Recognition of a MarR-family regulator by a helical minibinder

The target, a DNA-binding transcriptional regulator of the MarR family from Pseudomonadota: MPGSETLSDADYRALADFRHALRVFQAFSESRVAEHGLTPQQHQALLAIRGAAPAAVVNVGFIADRLILKPHSASGLVMRLEAMGLVVRTPSPIDRRQTVIALTPKARALLEHLSEVHREEIVRLRPLLKTLLDTFV

The starting binder, 71 residues long: MSEEERARREERERRFAQLLETFFFAAQSLDNLIDVVMNGGGGESAEEAFRRAIRALRAELEELERVFEEE

Structure prediction before any mutation:
Amino acid sequence: MPGSETLSDADYRALADFRHALRVFQAFSESRVAEHGLTPQQHQALLAIRGAAPAAVVNVGFIADRLILKPHSASGLVMRLEAMGLVVRTPSPIDRRQTVIALTPKARALLEHLSEVHREEIVRLRPLLKTLLDTFV
Amino acid sequence: MSEEERARREERERRFAQLLETFFFAAQSLDNLIDVVMNGGGGESAEEAFRRAIRALRAELEELERVFEEE
């Protein structure tokens, strides 16, 4: 663990500072996505779909695996995103018995904006995060 | 915009989304594990999980730096 068998007072302060920095970023993110009517889980699902490898089959199972959700929870999440106009379901070009999930132009534009906002915040926090991460080699 | 430029932009956006998703997951995992460690540990298993999460987040931050530099 952080450099010794028992944590010093300085070690505890570093862990607390690091945890705080992570929570500040998460609160920032939750606030920004909420401005667009999104929950953090909905944002995560959109990111998983957007970031999927070109060869990946993006179905409900894929989302369940990426978000560590039970199948029915992932199915409900996808249904909600579809109702919001953020995803569409189409037959797989590889296996037409399977349904694939794709982002709408609305979702892609939203993610582009949110990604720019998150990038700026990550750049701001990067020196602190690297310094703190290097403490726990 | 040329077909090559469009493909390059598409891949960059895809990579960023993947990295951001992974960054969130690693950050949440670390937040949970830090609580366990600060409260007296969870034995060797929790310490190992913490070290894995630290390495994962460090790797994601380094990859994000490369993506930022490509812009």

The site was largely helical. The binder's first helix ran across a hydrophobic surface formed by target L15, F18, F25, L47 and H118, bordered by target R19, R23, R50 and R66. Its second helix lay against target I122, L129, L133 and F136. All structures and outcomes here were predicted by computation, not measured. Each design was compared with the template, the best design up to that point.

1. A27L/G43N altered an alanine that grazed target L22 and a loop glycine with no lasting target contact. The variant was predicted to bind tighter and became the template. L27 rested on target F25, while N43 stayed clear of the target. The larger side chain probably filled hydrophobic space, although an effect on the loop could not be excluded.

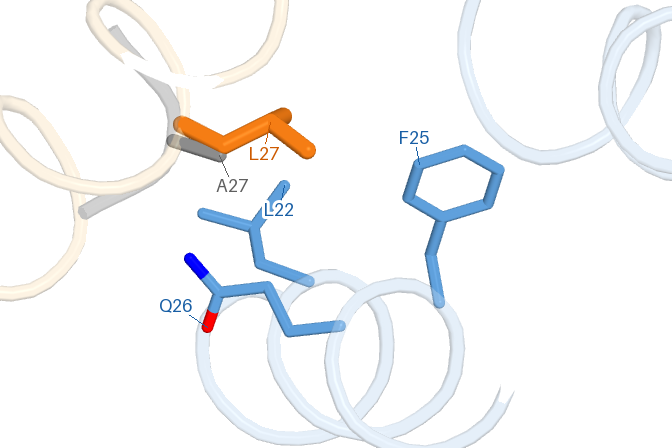
A27L beside target L22, F25 and Q26, with the old side chain gray, the new one orange and target residues blue. Only one of the repeated predictions is pictured each time, with dashes for its possible hydrogen bonds; the description keeps to bonds found in a majority of the models.

2. I34F/V37A replaced an isoleucine seated on target L15, F18 and R19, and a valine at the fringe of target L7 and L15. With these mutations, modelled binding weakened. F34 kept the same partners and A37 had none, while binder D35, M38 and F50 each lost a contact. The ring may have displaced its neighbors.

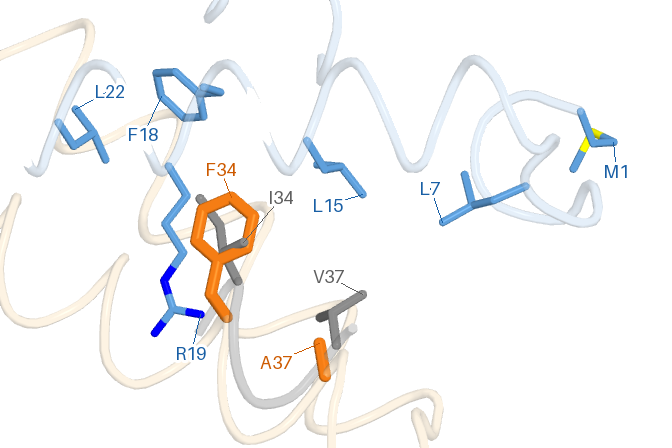
I34F/V37A with target M1, L7, L15, F18, R19 and L22.

3. L20V/L61M changed one leucine lying on target L47 and H118 and another that brushed target I122, L129, K130 and L133. Predicted affinity came out lower. M61 met target R126 and L129, but V20 lost H118, suggesting that valine was too short to span its patch.

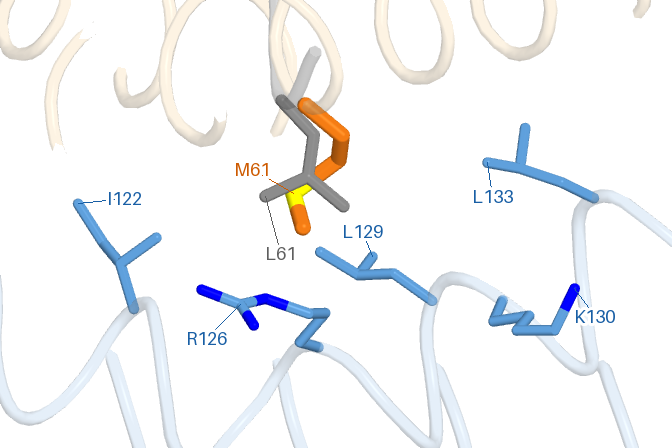
L61M with target I122, R126, L129, K130 and L133.

4. F24W/F68M exchanged two phenylalanines, the first surrounded by target F25, S29, H43, Q44, L47 and H118, the second lying on target R119, I122 and V123. Computed binding was about level with the template. W24 touched target S29, P40 and Q44, and M68 lost I122. New contacts from binder E21 and F25 may have offset the losses.

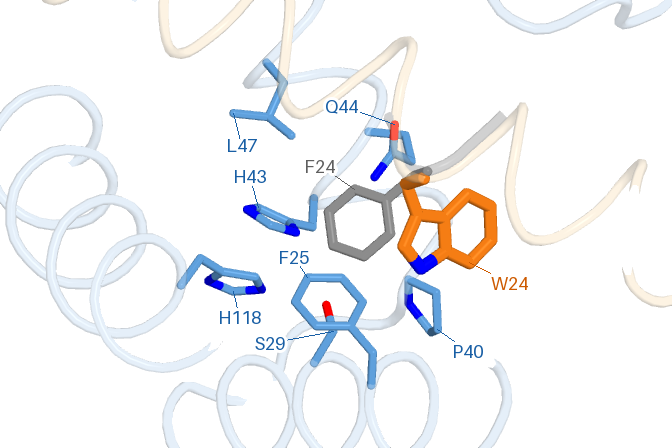
F24W with target F25, S29, P40, H43, Q44, L47 and H118.

5. L57F/L64F enlarged two leucines, one against target L133 and one just reaching target I122. The complex was predicted to form about as readily. F57 added target F18, L22 and L129, and F64 settled on I122, but binder R58 lost its salt bridge to target D134. There seemed to be room for the rings without any net benefit.

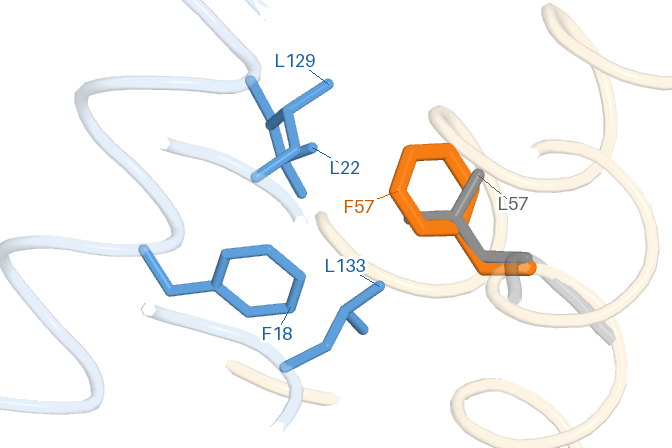
L57F with target F18, L22, L129 and L133.

6. L30W/I34W/L61K/F68L altered L30, which lay on target F18, together with I34 in the target's L15/F18/R19 patch, the loosely engaged L61, and F68 over target R119, I122 and V123. The prediction was unfavorable. The binder shifted: neither tryptophan touched F18, K61 met target V137, and L68 lay on target I122, R126 and K130. Two bulky rings a turn apart may have forced the move, though no single mutation could be blamed.

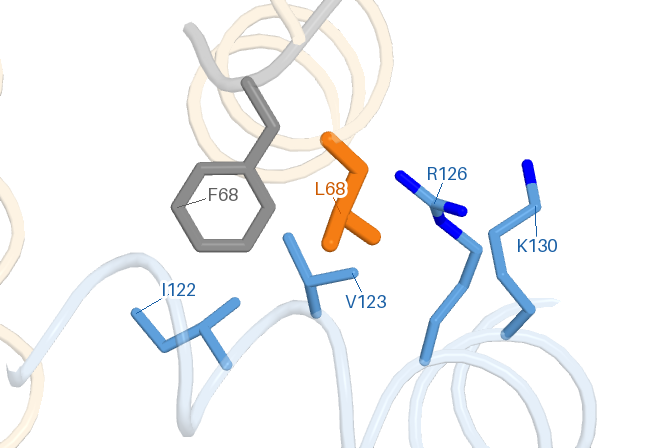
F68L with target I122, V123, R126 and K130, the old binder superimposed on the new pose.

7. A17D/Q18T/D31Q/R58F changed residues resting on target R50 and G51, an aspartate paired with target R19 and R23, and an arginine bonded to target D134 and the L133 backbone. This variant was expected to bind more weakly. D17 paired with R50, while binder E10 lost its salt bridges to target R50 and R108. T18 hydrogen-bonded to the G51 backbone, Q31 to target Q26, and F58 lay across target R126, L129, K130 and L133. The new contacts apparently did not repay the lost ion pairs.

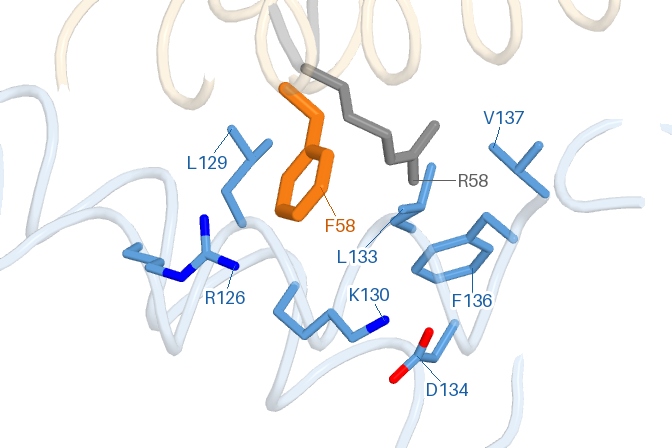
R58F with target R126, L129, K130, L133, D134, F136 and V137.

8. F24S/I34F substituted the ring enclosed by target F25, H43, L47 and their neighbors, and the isoleucine on target L15, F18 and R19. Binding was predicted to weaken. S24 made only a hydrogen bond to target Q44, while F34 added target L22. Serine probably left empty a pocket that a large aromatic could occupy.

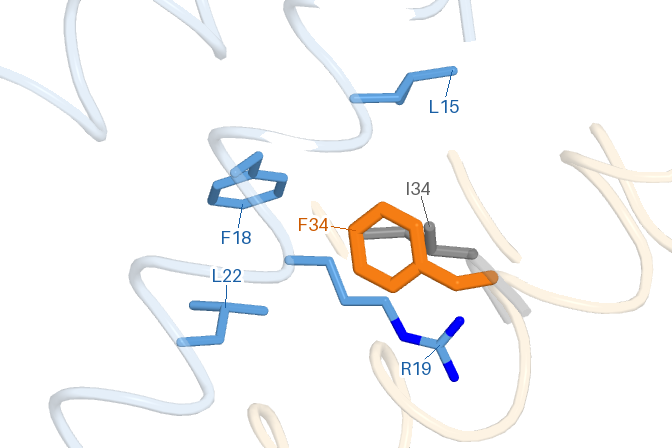
I34F with target L15, F18, R19 and L22.

9. I34P/E71M replaced the same isoleucine and the terminal glutamate, which paired with target R119 near target E116. Modelled affinity was left far lower. Neither new residue held a target contact, and binder D35 and M38 lost target R19 and Y12, respectively. Proline lacks the amide hydrogen that a helix needs, so it likely distorted this segment as well as vacating the patch.

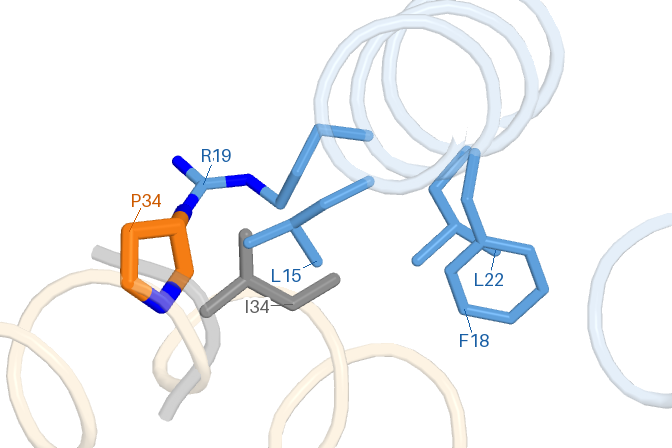
I34P with target L15, F18, R19 and L22.

10. E10R/L20F reversed a charge paired with target R50 and R108 and enlarged the leucine on target L47 and H118. Predicted binding went down. F20 kept both partners and added target I122. R10 hydrogen-bonded to the R50 backbone but sat close to R108, so trading attraction for repulsion was the likelier cost.

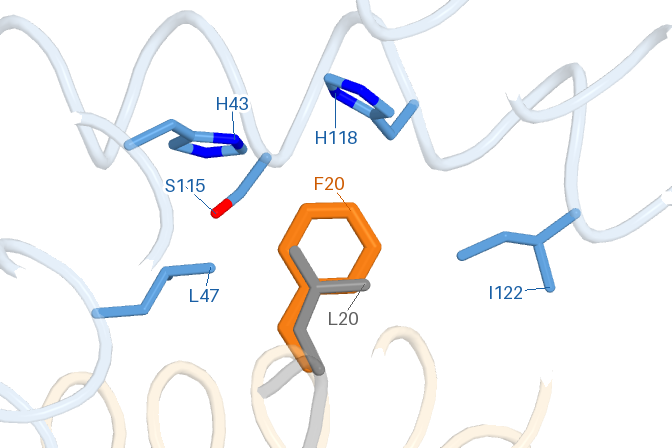
L20F with target H43, L47, S115, H118 and I122.

11. E21D/L61I shortened a glutamate that touched target A48 and paired with target R66, and changed the leucine skimming target L129 and its neighbors. In the model, the complex formed less readily. D21 retained both interactions, and I61 met target R126 and L129. These contacts did not explain the decline, though both new residues favor helices less than those they replaced.

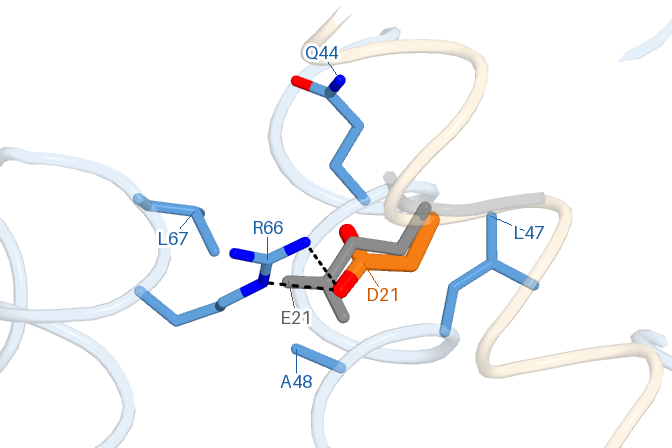
E21D with target Q44, L47, A48, R66 and L67.

12. G42E/L57P changed a loop glycine near target G3 and S4 and the leucine on target L133. The computed effect was unfavorable. E42 only grazed target T6, P57 scarcely reached target L129, and binder R58 lost its bonds to target L133 and D134. Proline probably disturbed the second helix at a position where phenylalanine had been tolerated.

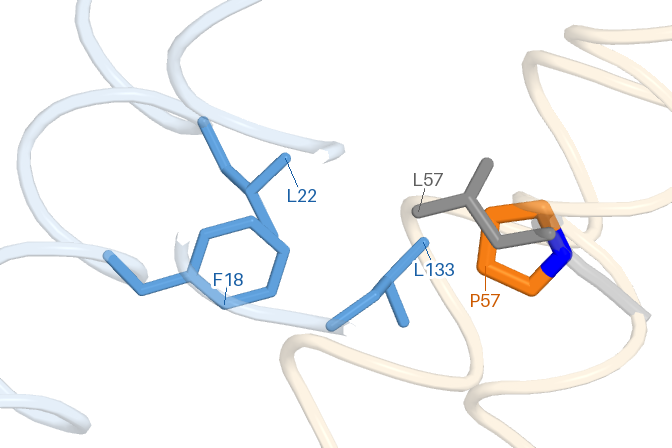
L57P with target F18, L22 and L133.

13. L27V/D31L/V37I/E65D altered the leucine on target F25, the aspartate paired with target R19 and R23, the valine near target L7 and L15, and a glutamate paired with target R126 and K130. The variant was predicted to bind tighter and became the template. V27 met target L22, L31 lay along R19, L22 and R23, I37 reached L7, and D65 kept only R126. Binder D35 took over the pairing with R23, and binder Q28 hydrogen-bonded to target Q26. Arginine has a nonpolar stem, so covering it while an adjacent acid met the charge may have helped, although no mutation was isolated.

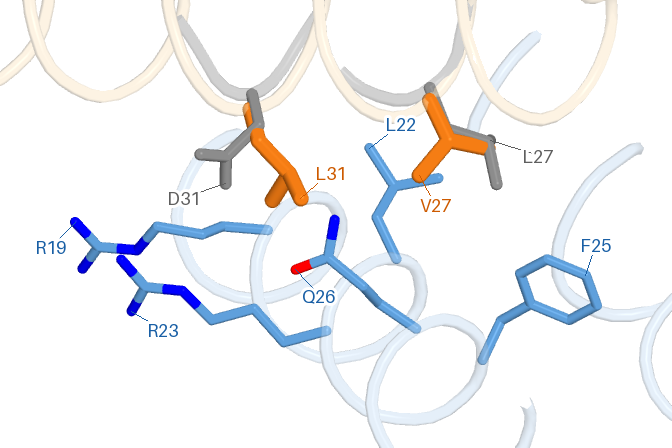
D31L and L27V with target R19, L22, R23, F25 and Q26.

14. F16Y/E47M changed a ring lying on target S115 and R119 and a glutamate touching target G3. Modelled binding persisted about unchanged. Y16 hydrogen-bonded to the backbone at S115 and R119, whereas M47 had no stable contact. The added bonds were either worth little or offset by that loss.

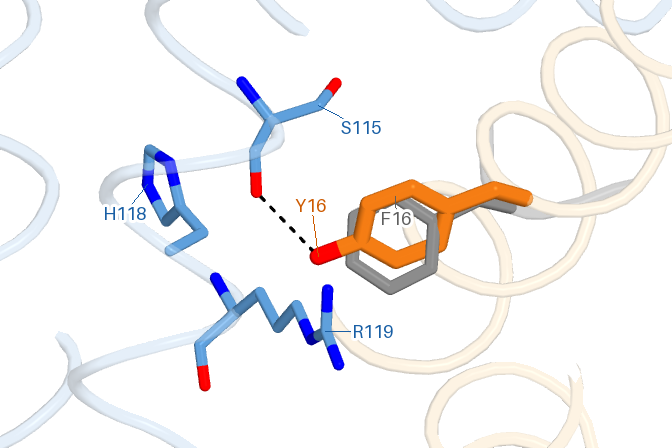
F16Y with target S115, H118 and R119.

15. R14L/I54L replaced an arginine that touched target P54 and bonded to the target G51 backbone, and an isoleucine on target F18, L133 and F136. Predicted affinity stayed about where it was. L14 touched only G51, and L54 kept all its partners. Binder Q18 picked up a hydrogen bond to G51, perhaps compensating for the arginine.

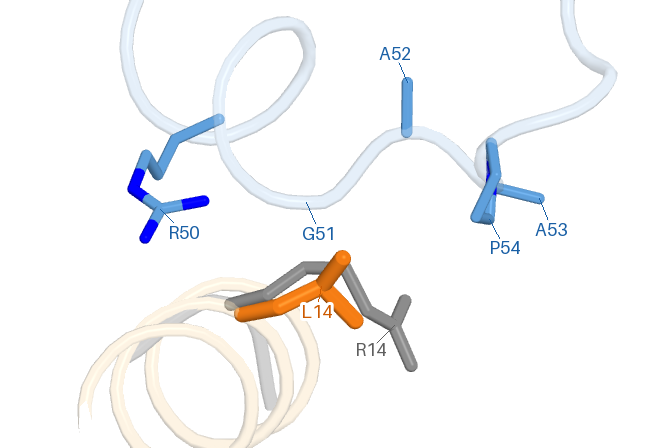
R14L with target R50, G51, A52, A53 and P54.

16. F16Y/E21L changed the ring on target S115 and R119 and the glutamate that touched target A48 and paired with target R66. Predicted binding went up, and this design became the template. Y16 again made its backbone hydrogen bonds, while L21 gave up the salt bridge and nestled among target Q44, L47, A48 and R66. Since F16Y had appeared in a neutral design, this wider nonpolar contact was the likelier source of the gain, though E21L was never tried alone.

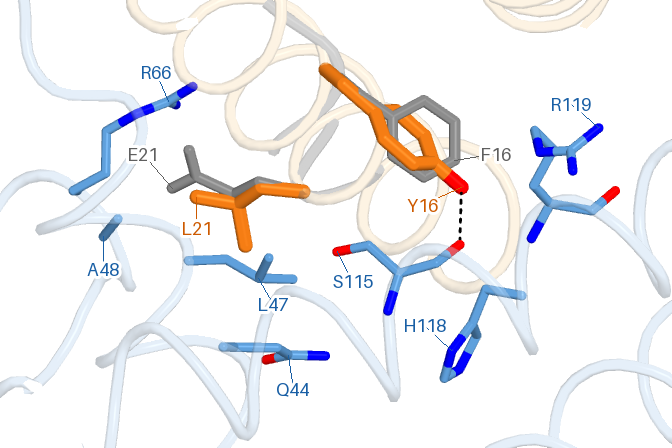
E21L and F16Y with target Q44, L47, A48, R66, S115, H118 and R119.

17. E13M/I34F replaced a glutamate close to the like charge of target E112, and the isoleucine on target L15, F18 and R19. The complex was predicted to form less readily. M13 skimmed target R50 and E112. F34 kept the isoleucine's partners, but binder L31, D35 and I37 each lost a contact, again suggesting that the ring crowded its neighbors.

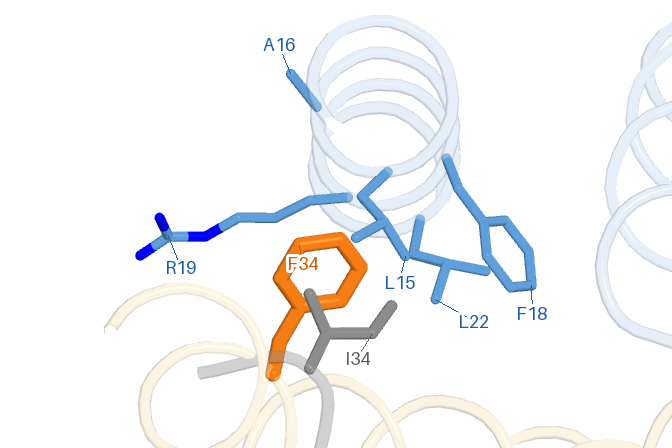
I34F with target L15, A16, F18, R19 and L22.

The best design overall was design 16, which carried F16Y/E21L/A27V/D31L/V37I/G43N/E65D relative to the start. It had a confidently modelled interface and was predicted to bind far better than the starting binder.

Its sequence: MSEEERARREERERRYAQLLLTFFFAVQSLLNLIDVIMNGGGNESAEEAFRRAIRALRAELEELDRVFEEE

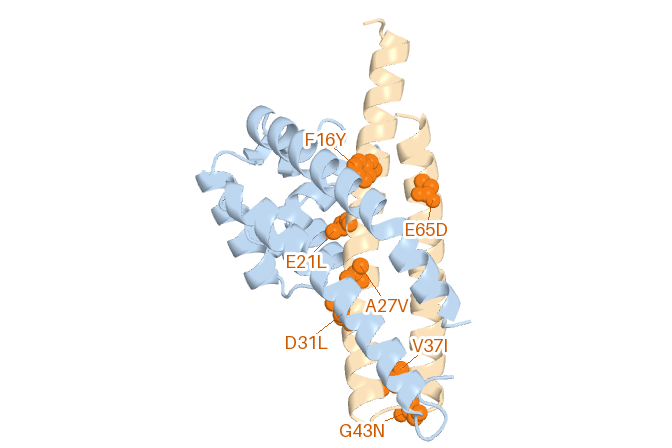
The final complex, with the target pale blue, the binder pale orange and side chains that differ from the start as orange spheres.

For this target, the predictions favored a continuous nonpolar face on the binder's first helix. It comprised leucines at 20 and 21 around target L47, a large aromatic at 24 in the pocket by target F25 and H43, valine or leucine at 27, leucine at 31 along the target's arginine stems, and isoleucine at 34 on target L15 and F18. On the second helix, hydrophobic residues at binder positions 50, 54, 57, 64 and 68 covered target F136, L133 and I122, with some latitude in shape. Acids at binder positions 10, 35 and 65 suited the arginines at the rim, whereas the ion pairs at 21 and 31 were dispensable when leucine replaced them.

The predictions argued against proline within either helix, a small residue at binder position 20 or 24, an aromatic at 34 and a positive charge at 10. Every design that replaced binder L61 also fared worse. All of these mutations came in combination, so their individual effects remained inferences.